The target was a nuclear transport factor 2 family protein from Actinomycetes.

Target sequence: MYDELELKAVALEYTRCINAGDLDGLLALFAENVRFEDPVGSRPIHGKAAVRERLADAVRGRVHETPGQIVAAHDGRHIAIPVTILIDDPEDPGGRRMKINIVSVCRFDRTRRIDDVRAFWGRTDVSFVETSTPEPAKETS

Starting nanobody, numbered sequentially: QVQLVESGGGLVQAGGSLRLSCAASGSIRNILEMGWYRQAPGKQRELVAAILVLDFETYADSVKGRFTLSRDNAKNTVYLQMNSLKPEDTAVYYCNVQIENDYWGQGTQVTVSS

All structures and effects on binding are a model's informed guesses, not measurements.

Step 1 made D55M in the binder's CDR2, where D55 lay near the like-charged E91 of the target. The mutation was predicted to weaken binding, and the starting design remained the template. The variant could not be placed reliably on the target, so the contacts did not explain why removing an apparent repulsion failed to help.

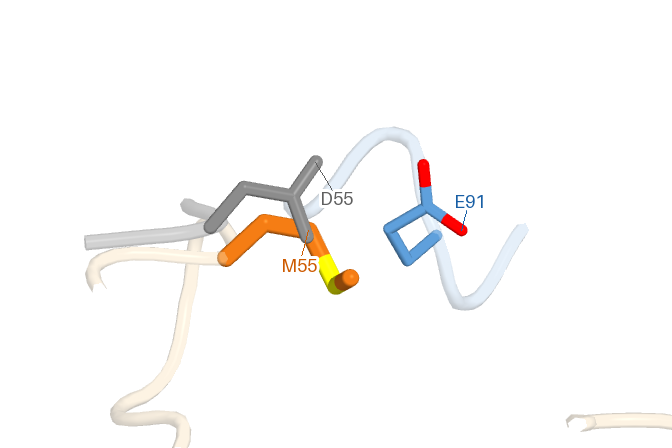
D55M beside target E91, with the old side chain gray, the new one orange and target residues blue. Throughout, dashed lines are the polar contacts of just the one model drawn; the text follows the consensus of the predictions, so the two can differ.

Step 2 combined L54I+E100D+D102L. L54 rested against target P90 and M98, while in CDR3, E100 formed a salt bridge with target R96 and D102 grazed R123. The modelled complex seemed more loosely bound and was set aside. Its geometry was uncertain, but altered branching at 54 or a shorter acid at 100 may have contributed.

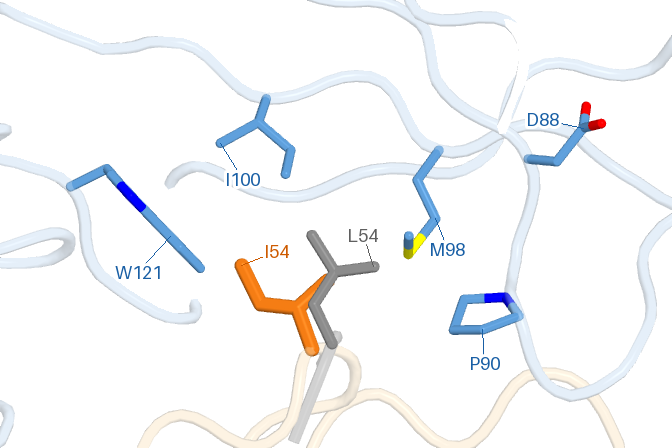
L54I among target D88, P90, M98, I100 and W121.

Step 3 made N30R+L32Y+E100Y. In CDR1, N30 hydrogen-bonded to target D89, D92 and R96 and lay against F128, and L32 contacted target V126; E100 paired with target R96. The variant was predicted to engage the target less strongly than the template did. No dependable arrangement emerged, perhaps because the bulkier residues disrupted these polar contacts.

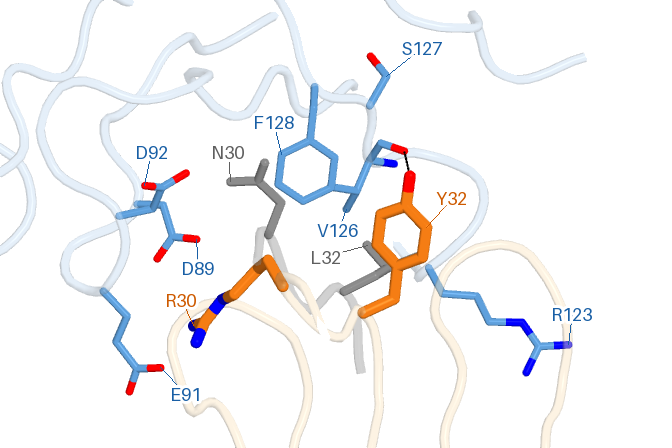
N30R and L32Y near target D89, D92, R123, V126 and F128.

Step 4, N30G+L32M+L54S, changed the same hydrogen-bonding asparagine and the leucines facing target V126 (L32) and P90 and M98 (L54). These mutations were expected to weaken binding and were dropped. The binder's position was unresolved; glycine and serine would plausibly sacrifice hydrogen bonds and nonpolar surface, respectively.

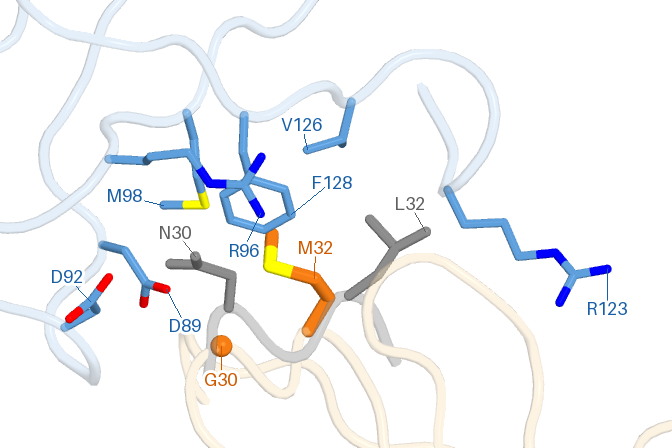
L32M and N30G, laid onto the template's pose, near target D89, D92, R96 and V126.

Step 5 made Q98E in CDR3, where Q98 lay along target R123 and hydrogen-bonded to it. The complex seemed more loosely bound in the prediction, and the template was kept. A salt bridge might have been anticipated, but no reliable pose was found. With binder E33 already paired to R123, another acid may have been poorly accommodated.

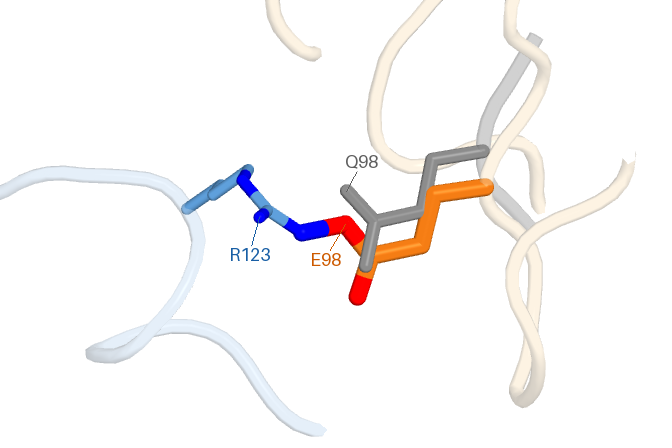
Q98E beside target R123.

Step 6 made L52F+T58M in CDR2. L52 contacted target W121 and R123, and T58 only skimmed target G41. The variant was predicted to engage the target more strongly and became the template. F52 added target P39 and G122 to the leucine's contacts, and M58 settled against G41 and S42. Broader coverage of these loops probably helped, although the mutations' shares were not separated.

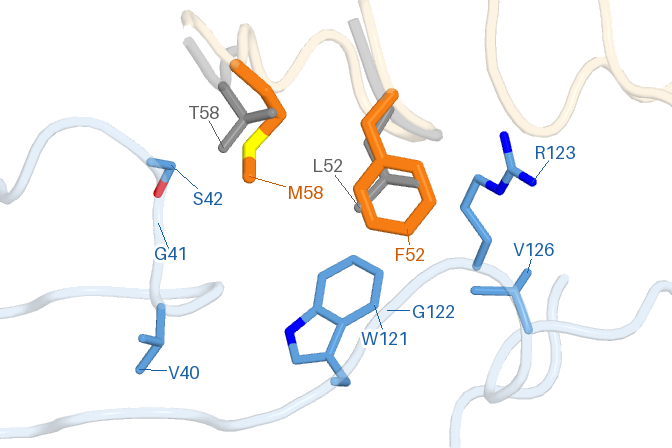
L52F and T58M near target G41, S42, W121, G122 and R123.

Step 7 tested L54I alone, at the leucine lying against target P90 and M98. It was predicted to weaken binding greatly and was discarded. The variant had no well-defined placement. Since the two residues are isomers, the site probably depended on shape, with branching next to the backbone poorly tolerated.

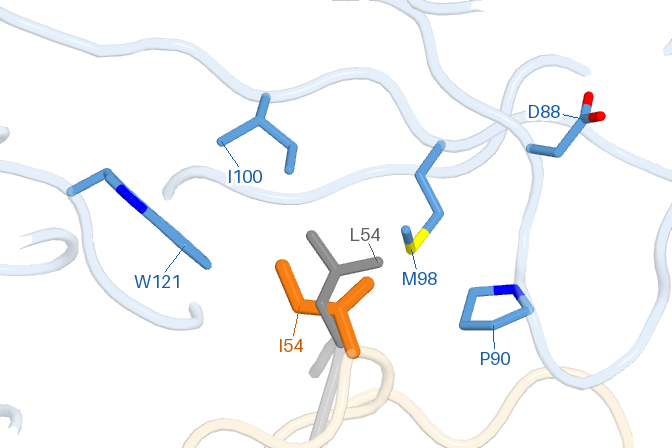
L54I with target D88, P90, M98, I100 and W121.

Step 8 made F52S, replacing the ring that spanned target P39, W121, G122 and R123 and at times reached V126. The modelled complex seemed far more loosely bound, so F52 stayed. No trustworthy pose remained, presumably because a small polar side chain left this broad surface uncovered.

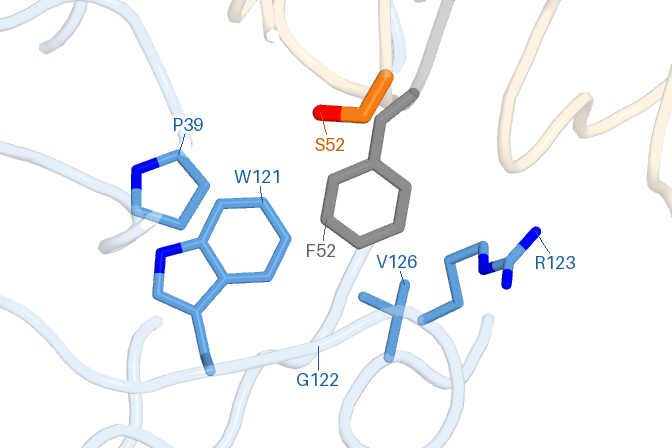
F52S near target P39, W121, G122, R123 and V126.

Step 9 made L32I, at a leucine that touched target V126 and F128 in the template. The variant was predicted to engage the target far more strongly and was adopted as the template. I32 kept those contacts and added target R123, while F52 met target V126 and M58 met P39. The branching that was disfavored at 54 apparently suited this site and may have seated CDR2 more snugly.

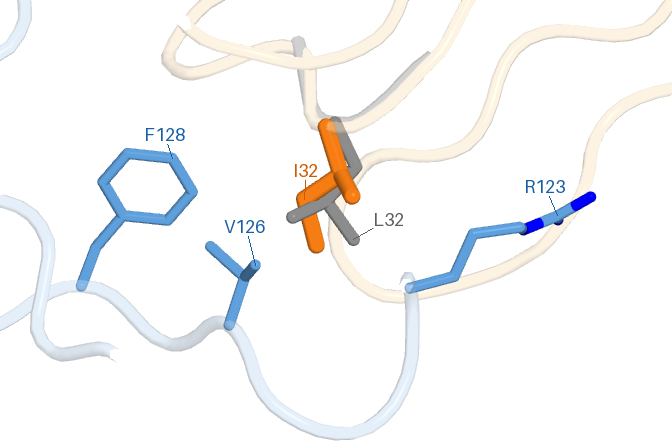
L32I against target R123, V126 and F128.

Step 10 combined F52W+F56W+N96L. F52 covered target P39, W121, G122, R123 and V126; F56 contacted target D38, P39, R54 and W121; and N96 in CDR3 brushed R123. The set was expected to weaken binding greatly and was not kept. W52 retained only P39 and G122, W56 lost D38, M58 lost P39, and L96 remained marginal. The larger rings may have been too bulky to sit closely.

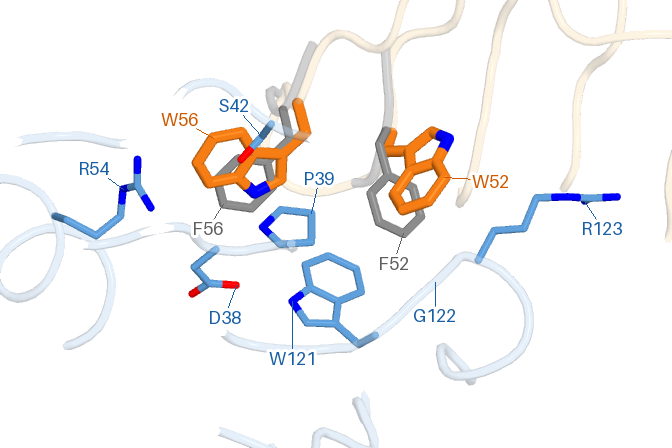
F52W and F56W near target D38, P39, R54, W121 and R123.

Step 11 made V53L+Q98Y+D102L. V53 nestled against target M98, W121 and V126, while Q98 hydrogen-bonded to target R123 and D102 now formed a salt bridge with it. The predicted complex seemed much more loosely bound, leaving the template unchanged. Both polar bonds disappeared, as did one from framework Y37 to R123. L53 lost V126, and L54 exchanged target P90 and M98 for E91. Depriving the arginine of partners and shifting CDR2 could both have been costly.

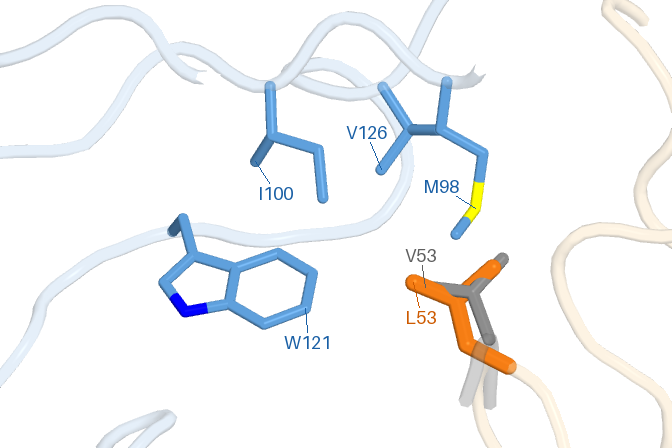
V53L among target M98, I100, W121 and V126.

Step 12 made F52L+V53M, at the ring covering target P39, W121, G122, R123 and V126 and the valine contacting M98, W121 and V126. The variant was computed to engage the target less strongly and was dropped. L52 kept only W121 and R123. M53 gained target I100, but L54 lost M98 while meeting E91, and F56 lost D38. The added reach apparently did not offset these losses.

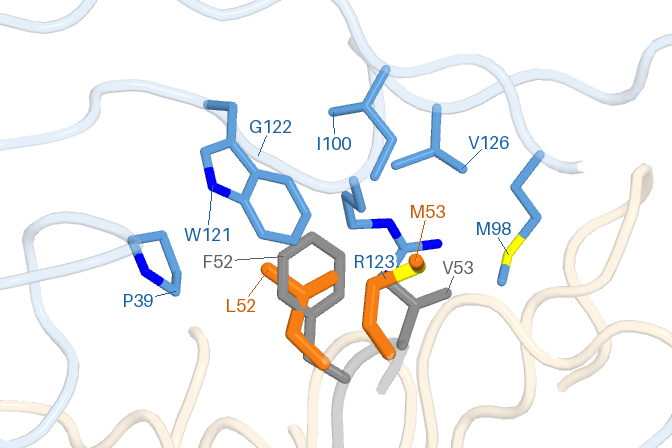
F52L and V53M near target P39, M98, I100, W121 and V126.

Step 13 combined D55M+F56I+E57L in CDR2. D55 lay near target E91, F56 contacted target D38, P39, R54 and W121, and E57 grazed S42. The mutations were predicted to strengthen binding and were carried into the template. I56 kept P39 and W121, M55 and L57 made only glancing contact, and L54 gained target I87. Shedding acids near an acidic loop may have helped, but D55M alone had been unfavorable in step 1, so any benefit from it presumably depended on context.

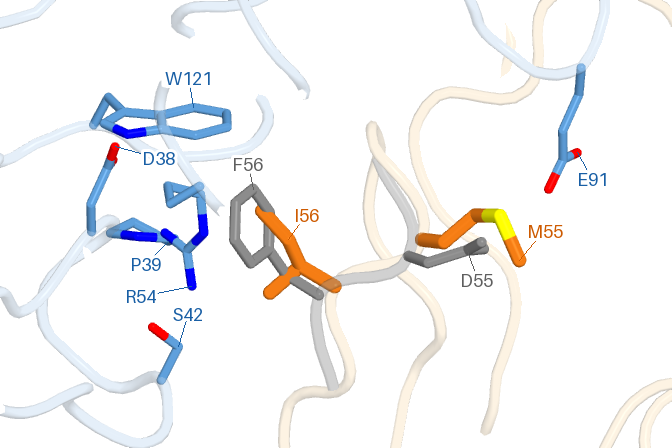
F56I and D55M near target D38, P39, R54, E91 and W121.

Step 14 made N30G+F52M. N30 hydrogen-bonded to target D89, D92 and R96, and F52 lay on target P39, W121, G122 and R123. The modelled complex seemed more loosely bound, and neither mutation was retained. G30 formed none of those bonds, binder R29 no longer rested on D92, and M52 missed P39. Either site could account for the decline.

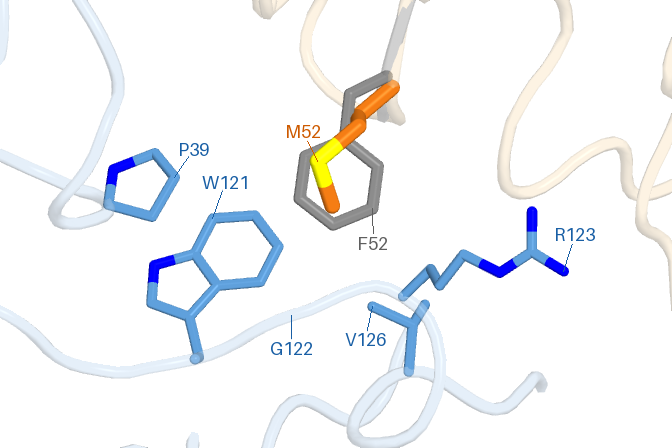
F52M near target P39, W121, G122, R123 and V126.

Step 15 made I32Q+I56H+Q98W. I32 contacted target R123, V126 and F128, I56 contacted target P39 and W121, and Q98 hydrogen-bonded to R123. The variant was predicted to engage the target far less strongly and was rejected. It could not be positioned with confidence; polar groups on nonpolar patches and a bulky ring beside R123 were plausible causes.

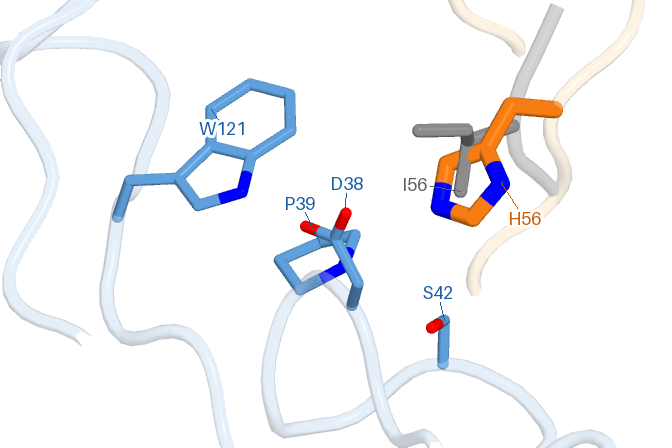
I56H, laid onto the template's pose, near target D38, P39, S42 and W121.

Step 16 made V53P, at the valine resting on target M98, W121 and V126. The mutation was expected to weaken binding greatly, so V53 stayed. P53 touched the same residues, and only the contact between L54 and target P90 was lost. The contacts explained little of so large an effect, though proline may have strained the CDR2 backbone.

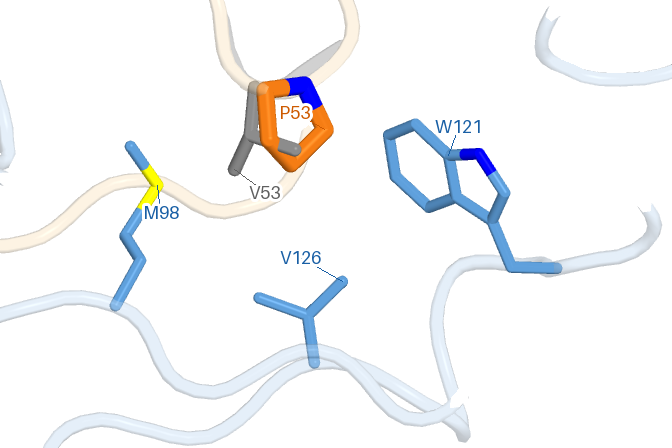
V53P against target M98, W121 and V126.

Step 17 combined N30A+I56V+N96Q. N30 bonded to target D89, D92 and R96, I56 touched target P39 and W121, and N96 now hydrogen-bonded to R123. The complex seemed far more loosely bound in the model and was set aside. A30 kept only its contact with target F128, V56 lost W121, Q96 merely brushed R123, and R29 no longer lay against D92. L54 gained W121, which apparently could not compensate.

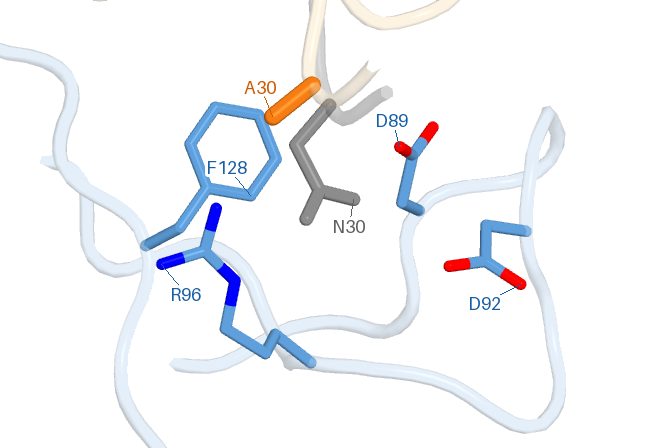
N30A near target D89, D92, R96 and F128.

Step 18 tested N30Q alone, lengthening the amide that bonded to target D89, D92 and R96 and lay against F128. The variant was predicted to engage the target less strongly and was not kept. Q30 touched R96 and F128 but made none of the hydrogen bonds, and R29 again lost its packing against D92. The network probably required asparagine's exact reach.

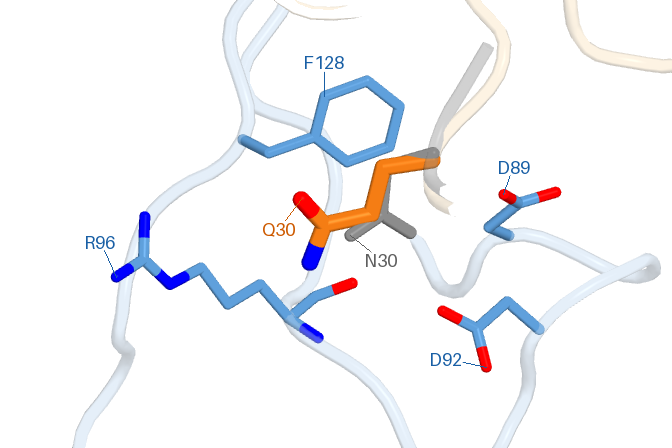
N30Q near target D89, D92, R96 and F128.

The best design was the template from step 13, carrying L32I+L52F+D55M+F56I+E57L+T58M. It had a confidently modelled interface and was predicted to bind far more strongly than the starting nanobody.

Final sequence: QVQLVESGGGLVQAGGSLRLSCAASGSIRNIIEMGWYRQAPGKQRELVAAIFVLMILMYADSVKGRFTLSRDNAKNTVYLQMNSLKPEDTAVYYCNVQIENDYWGQGTQVTVSS

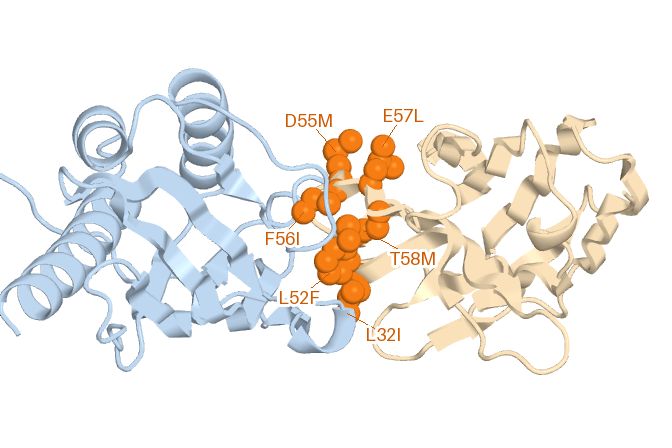
The final complex, with the target pale blue, the binder pale orange and side chains that differ from the start as orange spheres.

Overall, the predictions favored closely fitted nonpolar side chains flanked by specific polar contacts. Binder I32 suited target R123, V126 and F128; F52 suited P39 and the W121–R123 stretch; V53 suited M98, W121 and V126; and L54 suited I87, P90 and M98. I56 and M58 covered the target's P39–S42 loop, although each arrived with other mutations.

The target's D89–R96 loop favored a short amide at binder position 30, alongside salt bridges from binder R29 to D92, R71 to E91 and E100 to R96. Target R123 was best served by the acids E33 and D102 together with the neutral hydrogen-bonding residues Y37, N96 and Q98.

Single mutations argued against a small polar residue at binder position 52, proline at 53, isoleucine at 54, a longer amide at 30 and an acid at 98. Combined mutations suggested, less firmly, avoiding tryptophan at 52 and 56, polar residues at 32, and hydrophobic replacements for the partners of target R123.